Designing a minibinder against CheD

The target is the probable chemoreceptor glutamine deamidase CheD from Acetobacteraceae.

Target sequence: MIAGLNIVTIVQGDVVVSDDPAVVFGTLLGSCVSVCLYDTYAAVGGMNHFLIPGGAYGHSHNESAYLYGANAMDCLIEKVLQAGGRRGNLVCKAFGGAALHSKFGDIGQENVRFLLSYLQKKNIECVSYSFGGQHARRIRFWPTTGKVLQATAPVRKLPQGLEY

Starting binder sequence: SEIRERYLELFRELRREQREFAESLMDDDDDDDDDAFEEAARDLSRRYRDFANQPSSSEEDRQFVNDLKHLVREFAELFGVPNEEV

This is the structural model for those sequences.
Amino acid sequence: MIAGLNIVTIVQGDVVVSDDPAVVFGTLLGSCVSVCLYDTYAAVGGMNHFLIPGGAYGHSHNESAYLYGANAMDCLIEKVLQAGGRRGNLVCKAFGGAALHSKFGDIGQENVRFLLSYLQKKNIECVSYSFGGQHARRIRFWPTTGKVLQATAPVRKLPQGLEY
Amino acid sequence: SEIRERYLELFRELRREQREFAESLMDDDDDDDDDAFEEAARDLSRRYRDFANQPSSSEEDRQFVNDLKHLVREFAELFGVPNEEV
Repeated sequence: MIAGLNIVTIVQGDVVVSDDPAVVFGTLLGSCVSVCLYDTYAAVGGMNHFLIPGGAYGHSHNESAYLYGANAMDCLIEKVLQAGGRRGNLVCKAFGGAALHSKFGDIGQENVRFLLSYLQKKNIECVSYSFGGQHARRIRFWPTTGKVLQATAPVRKLPQGLEY
Repeated sequence: SEIRERYLELFRELRREQREFAESLMDDDDDDDDDAFEEAARDLSRRYRDFANQPSSSEEDRQFVNDLKHLVREFAELFGVPNEEV
């Protein structure tokens, strides 16, 4: 094992999980939402990045199904459990839902509302969050510990993130 | 369907571009990529509009068009491309 961090970057529609303390998941968010779901006792966690509230029509969208929040969240929970997490230990941190251009409504706010309803139904505690605003977010998440760093500025030259 | 295949082609290309940009921000600070990334956003927006103007006869095909709209919009929003081009 080479010492140092392995940064794994995810985008819309990705759902990833790891129990490797050298792995850090990163993503860039506008109106999308990312959920960092983890179990600190099992030292395992995962991250998704979804764009559309609700669930997809049928399974004919398999390759892009995780653009939809319900599908992305179901998959994230399943992957963390399969990797050794326990349902009763799961908590999350969540980020995104900005309103950068709202000519067609506020899908960022809709994504956040969807997520909060979903988490309540599944009895999953969101222990830290940052939603809304009119800025992009850069998120780095350590799946084995639950640590999150967020930078909220023009994406070209983001500073060291504030720990969440 | 032909619409589904075109959707998947654009979906994969948009994700590739977004991943390359996000990776540049996580590992280093090569700022020259932003101009190329903005050009890609404009091109993808135009290709979305061409795709969306195609005849569609099914609910599934219309959902593909709507999903791609959201993808292209999010991509363009990260670089401030004007809404009228999305």

None of these binders has been made or tested, so all structures and binding effects are predictions.

1. The first candidate carries Arg4→Tyr + Leu25→Val + Ala41→Leu. In the starting binder, Arg4 hydrogen-bonds to the backbone of target Ser60, Leu25 touches target Leu28 and makes a backbone hydrogen bond to target Arg138, and Ala41 has no lasting contact. Predicted affinity is higher, and this becomes the parent sequence. In a shifted pose, Tyr4 meets target His61, Val25 stays on target Leu28 without the backbone bond, and Leu41 reaches target Pro159 and Leu162. Added nonpolar contact may help, but no single substitution can be credited.

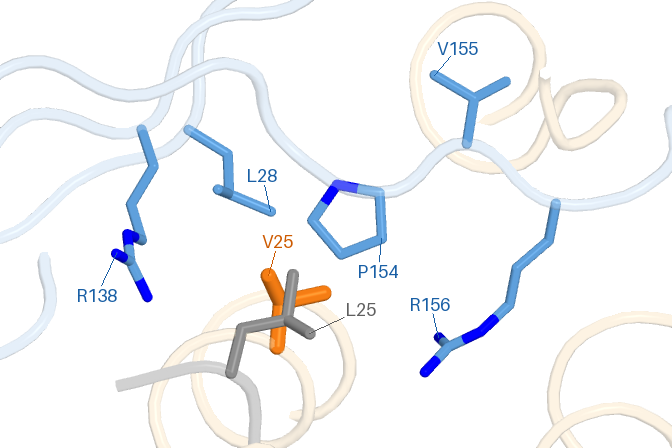
Leu25→Val, with the old side chain gray, the new one orange, and target residues including Leu28, Arg138 and Val155 blue. Each close-up shows one of several predicted models, with close polar atoms joined by dashes; only those that persist from model to model count as bonds in the text.

2. Leu78→Val alters a residue in the binder's third helix that rests against target Leu28 and Leu29. The candidate is predicted to bind better and becomes the parent sequence. Valine keeps both contacts, while the pose shifts and binder Glu74 and Glu77 engage target Gly30. The shorter side chain probably lets the helix settle more snugly against this target loop.

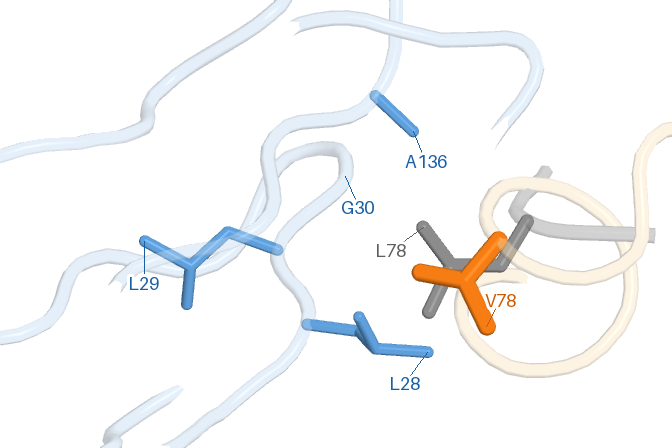
Leu78→Val beside target Leu28, Leu29, Gly30 and Ala136.

3. Next comes Asp28→Ser + Asp29→Glu + Leu71→Val. In a binder loop, Asp28 grazes target Lys157 and Leu158, and Asp29 makes a backbone hydrogen bond to target Arg156. Binder Leu71 nestles among target Gln12, Leu51 and Leu67. Predicted affinity is lower, so the parent sequence stays. Both loop positions disengage, and target Gln12 loses its contacts with binder positions 71 and 74. Valine may be too short here, although the loop changes could also contribute.

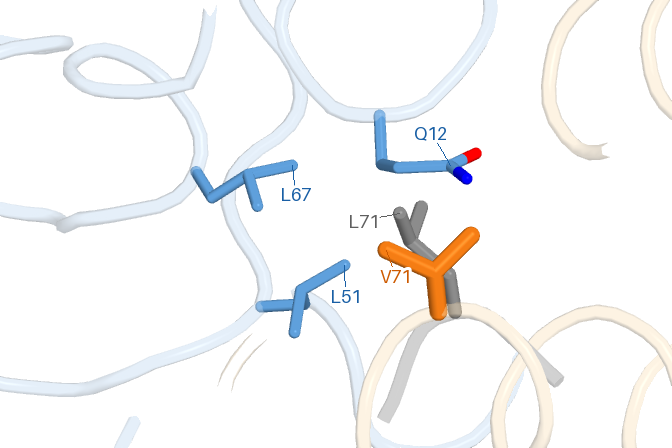
Leu71→Val with target Gln12, Leu51 and Leu67.

4. Glu74→Phe replaces a binder residue that hydrogen-bonds to target Gln12 and His49 and to the backbone of target Gly30 and Cys32. This candidate is predicted to bind far worse and is dropped. The ring lies against target Gln12 and Leu28, the pose shifts, and all those hydrogen bonds disappear. The site appears to suit a carboxylate, which can accept bonds from several donors as a phenyl ring cannot.

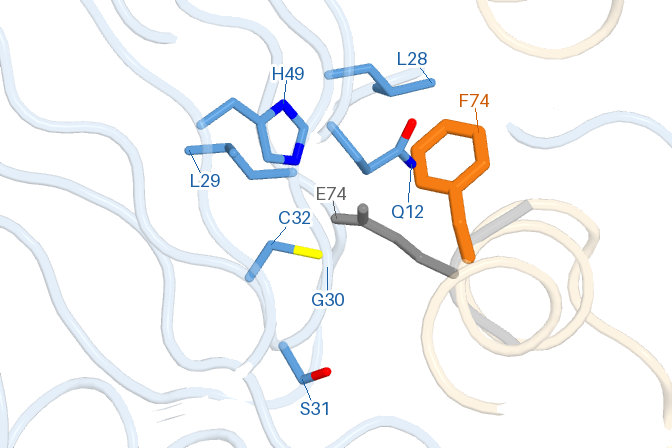
Glu74→Phe near target Gln12, Leu28, Gly30, Cys32 and His49.

5. In Glu59→Pro, the outgoing binder glutamate leans on target Tyr57. Predicted affinity is about the same, and the parent sequence is kept. Proline makes no persistent contact with the target, suggesting that the original one contributes little.

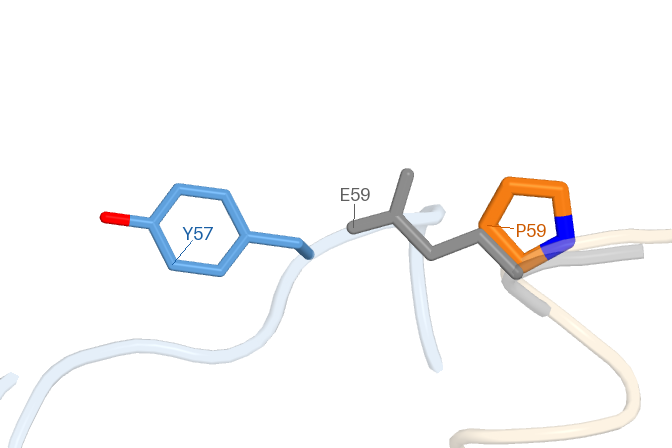
Glu59→Pro and target Tyr57.

6. This candidate combines Phe11→Tyr + Glu23→Gln + Asp34→Arg. Binder Phe11 covers target Glu63, Ser64 and Leu67, Glu23 touches target Thr9, and Asp34 forms a salt bridge with target Arg156. It is predicted to bind about as well as the parent sequence, which remains. Tyr11 keeps the packing and adds a hydrogen bond to the backbone of target Glu63, Gln23 hydrogen-bonds to target Thr9, and Arg34 puts a like charge near target Arg156. The new bonds may offset the repulsion, or each effect may simply be small.

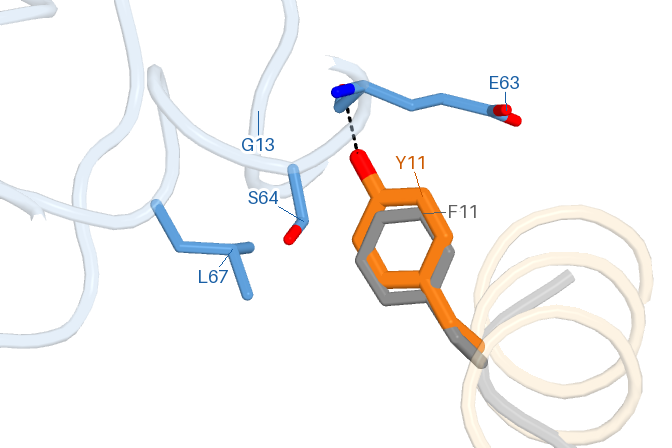
Phe11→Tyr alongside target Glu63, Ser64 and Leu67.

7. Met26→Glu changes a binder side chain that spreads over target Ile7, Gly26, Thr27, Leu28 and Arg138. There is essentially no change in predicted affinity, and the substitution is not kept. Glutamate still touches target Ile7 and forms a salt bridge with target Arg140, which plausibly compensates for the lost packing.

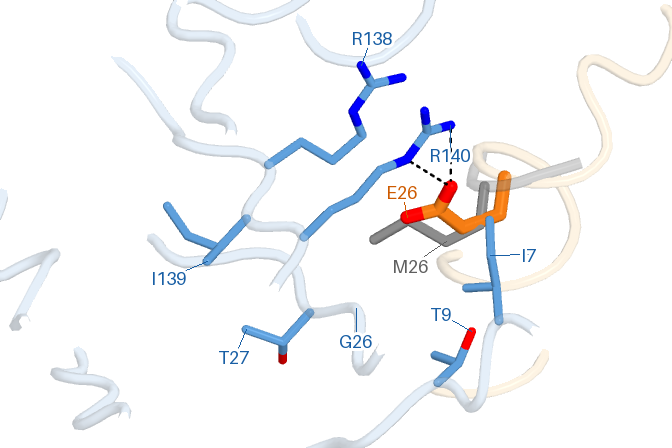
Met26→Glu among target Ile7, Thr27, Arg138 and Arg140.

8. The substitutions here are Tyr4→His + Asp28→Tyr + Glu74→Tyr. In the parent sequence, Tyr4 no longer has a stable contact, Asp28 brushes target Lys157 and Leu158, and Glu74 bonds to target Gln12, Gly30, Cys32 and His49. The candidate is predicted to bind worse and is set aside. His4 stays unengaged, and Tyr28 only skims target Arg138 and Arg140. In a shifted pose, Tyr74 contacts target Gln12, Cys32, His49 and Leu51 and hydrogen-bonds to the backbone of target Leu28. That is probably a poor replacement for the glutamate's network, in line with the phenylalanine result.

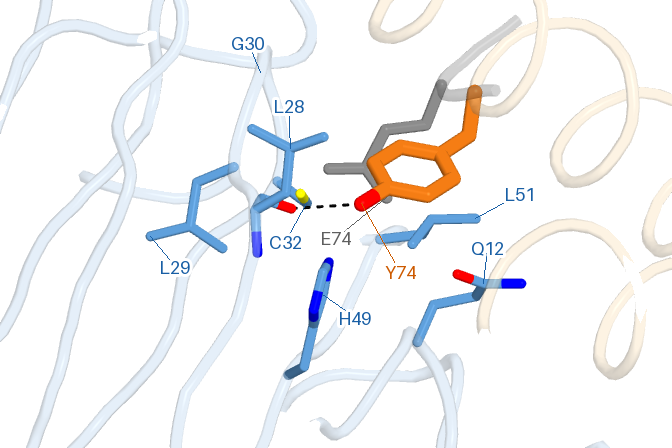
Glu74→Tyr with target Gln12, Leu28, Cys32, His49 and Leu51.

9. Arg12→Phe + Glu23→Asp + Glu60→Pro spans the first and third helices. Binder Arg12 forms a salt bridge with target Glu63, Glu23 touches target Thr9, and Glu60 has no regular partner. Predicted affinity is far lower, leaving the parent sequence in place. No reliable binding pose emerges, so new contacts cannot be assigned. Losing the salt bridge and straining a helix with proline are both possible causes.

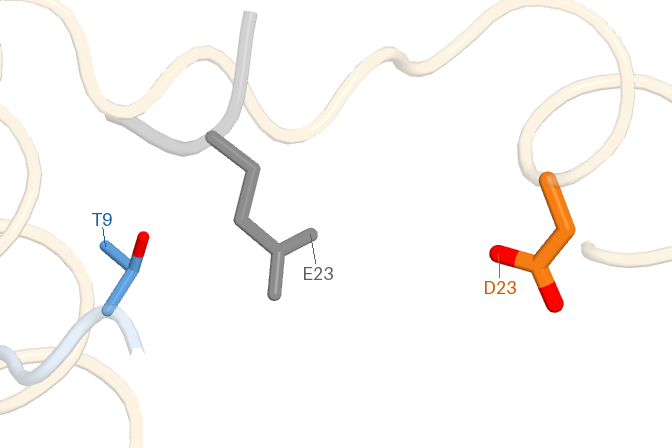
Glu23→Asp near target Thr9, with the candidate laid onto the pose of the parent sequence.

10. Glu60→Ala trims a binder side chain that has no lasting hold on the target. Predicted affinity hardly moves, and the parent sequence is retained. Alanine touches target His59, and binder Arg73 picks up target Phe104. Neither these contacts nor the removed charge seems to matter much.

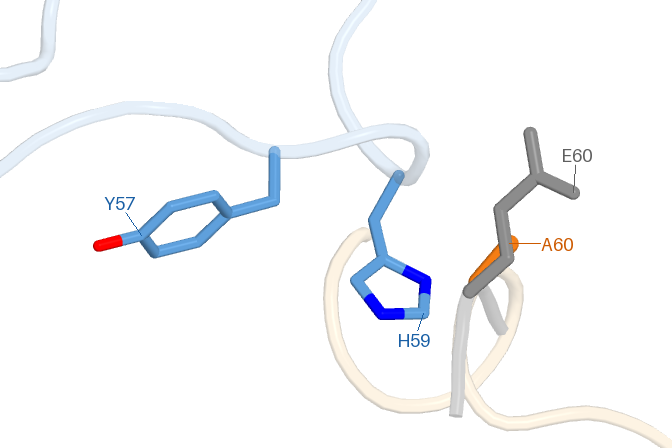
Glu60→Ala beside target Tyr57 and His59.

11. Now consider Asp29→Asn + Asp31→Asn + Leu71→Pro. Binder Asp29 makes a backbone hydrogen bond to target Arg156, which binder Asp31 lightly touches, and Leu71 contacts target Gln12, Leu51 and Leu67. With lower predicted affinity, the candidate is discarded. Neither asparagine holds a contact, Pro71 keeps only target Leu51, and binder Asp67 and His70 lose some packing. Proline lacks leucine's reach, as valine does, and may also distort the helix. Both candidates altering position 71 also replace Asp29, however, so the causes remain entangled.

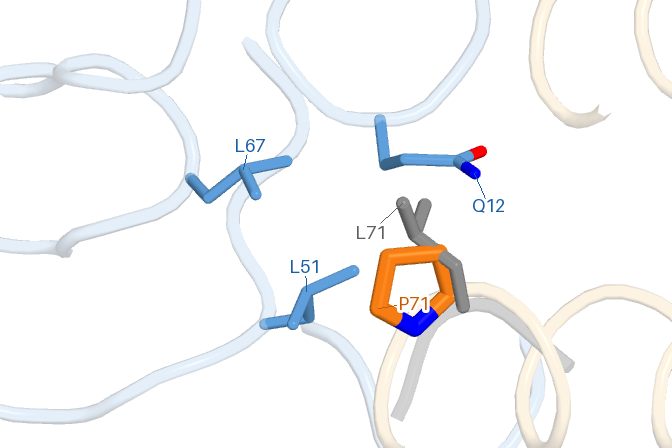
Leu71→Pro facing target Gln12, Leu51 and Leu67.

12. Asp29→Ser + Glu59→Gln + Glu74→Trp revisits familiar binder positions. Asp29 bonds to target Arg156, Glu59 rests on target Tyr57, and Glu74 links target Gln12, Gly30, Cys32 and His49. The combination is predicted to bind worse and is not carried forward. Ser29 lets go, Gln59 keeps its partner, and Trp74 lies against target Gln12 and Leu28, hydrogen-bonding to the latter's backbone. Again, the likeliest cost is trading the carboxylate for a bulky ring.

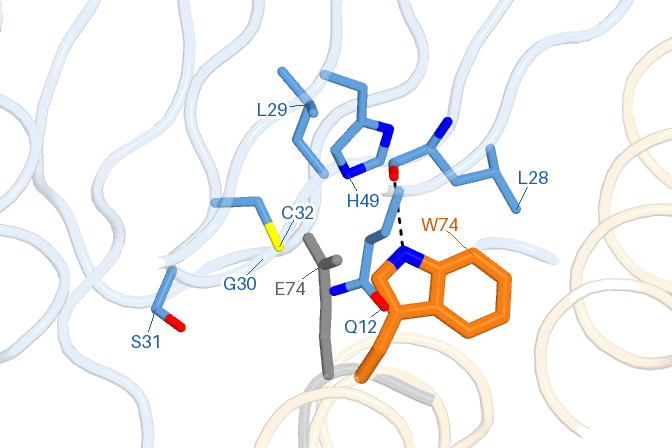
Glu74→Trp near target Gln12, Leu28, Cys32 and His49.

13. In Ala22→Leu + Asp34→Glu + Val78→Pro, the original Ala22 touches target Leu28, Asp34 pairs with target Arg156, and Val78 sits on target Leu28 and Leu29. Predicted affinity is much lower, so the parent sequence stands. Leu22 contacts target Thr9 and Leu28, Glu34 makes no salt bridge, and Pro78 loses target Leu29. The pose also shifts, taking binder Phe21 and Val25 off target Leu28. Extra bulk at position 22 or a helix disturbed by proline could be disrupting this hydrophobic cluster.

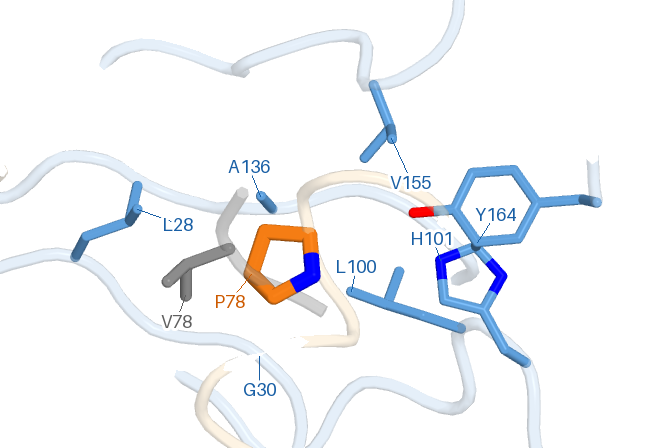
Val78→Pro with target Leu28, Gly30, Leu100 and Ala136.

14. Arg15→Ile + Phe21→Tyr + Met26→Leu lies wholly in the binder's first helix. Arg15 touches target Val11, hydrogen-bonds to the backbone of target Gln12 and forms a salt bridge with target Asp14. Phe21 contacts target Leu28, Val155 and Arg156, while Met26 covers a patch including target Ile7 and Leu28. The candidate is predicted to bind much worse and is rejected. Its placement is too uncertain to reveal contacts. Isoleucine cannot reproduce arginine's polar bonds, which makes it a reasonable suspect, but the other substitutions may share the blame.

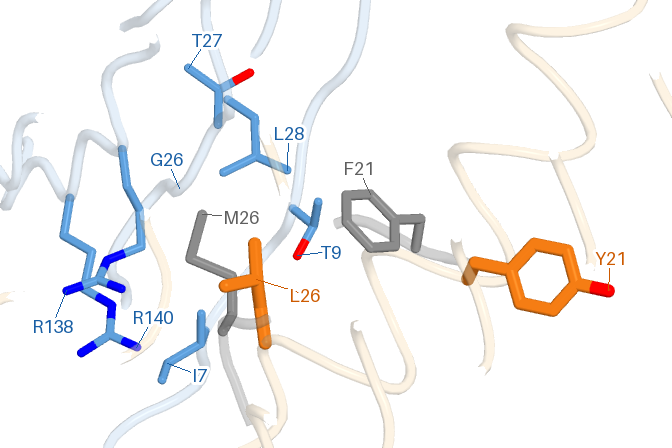
Met26→Leu and Phe21→Tyr with target Ile7, Thr27, Leu28 and Arg138.

15. This candidate carries Leu8→Lys + Gln18→Leu + Val78→Ile. Binder Leu8 grazes target Glu63, Gln18 touches target Val11 and hydrogen-bonds to target Gln12, and Val78 meets target Leu28 and Leu29. Predicted affinity is far lower, and the parent sequence is unchanged. Lys8 finds no partner, Leu18 only brushes target Val11 and Gln12, and Ile78 keeps just target Leu28. Binder Glu74 also loses its bond to target His49. Lost hydrogen bonds and renewed bulk at position 78 may both contribute.

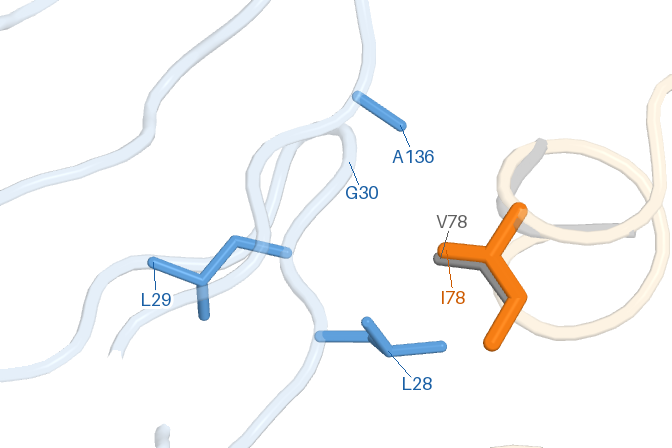
Val78→Ile next to target Leu28, Leu29, Gly30 and Ala136.

The best design overall is candidate 2, which carries Arg4→Tyr + Leu25→Val + Ala41→Leu + Leu78→Val. It is predicted to bind better than the starting design, with a confidently modelled interface.

Final binder sequence: SEIYERYLELFRELRREQREFAESVMDDDDDDDDDAFEEALRDLSRRYRDFANQPSSSEEDRQFVNDLKHLVREFAEVFGVPNEEV

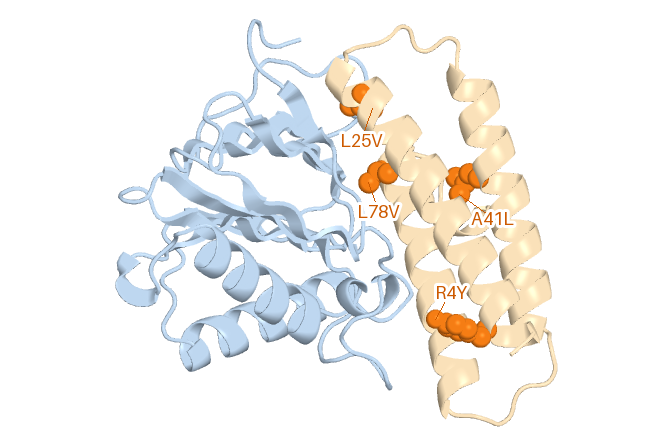
The final complex, with the target pale blue, the binder pale orange and side chains that differ from the start shown as orange spheres.

Against CheD, the predictions most clearly favor two binder residues, each supported by a single substitution. Glutamate at position 74 hydrogen-bonds to target Gln12, His49 and the loop backbone at Gly30 and Cys32, and every candidate with an aromatic ring there has lower predicted affinity. At position 78, compact valine suits target Leu28 and Leu29 better than leucine does.

Less directly, the predictions favor keeping a hydrophobic side chain with leucine's reach at binder position 71, and the nonpolar cluster of Phe21, Ala22 and Val25 around target Leu28. They also favor binder Arg12 and Arg15 opposite target Glu63 and Asp14, and binder Gln18 as a hydrogen-bond partner for target Gln12. Binder positions 26, 59 and 60 tolerate the single substitutions tried, while Tyr4 and Leu41 make no steady contact in the final model. Proline is tolerated at position 59, but candidates carrying it at 60, 71 or 78, always alongside other substitutions, are predicted to bind worse, which argues for avoiding it there.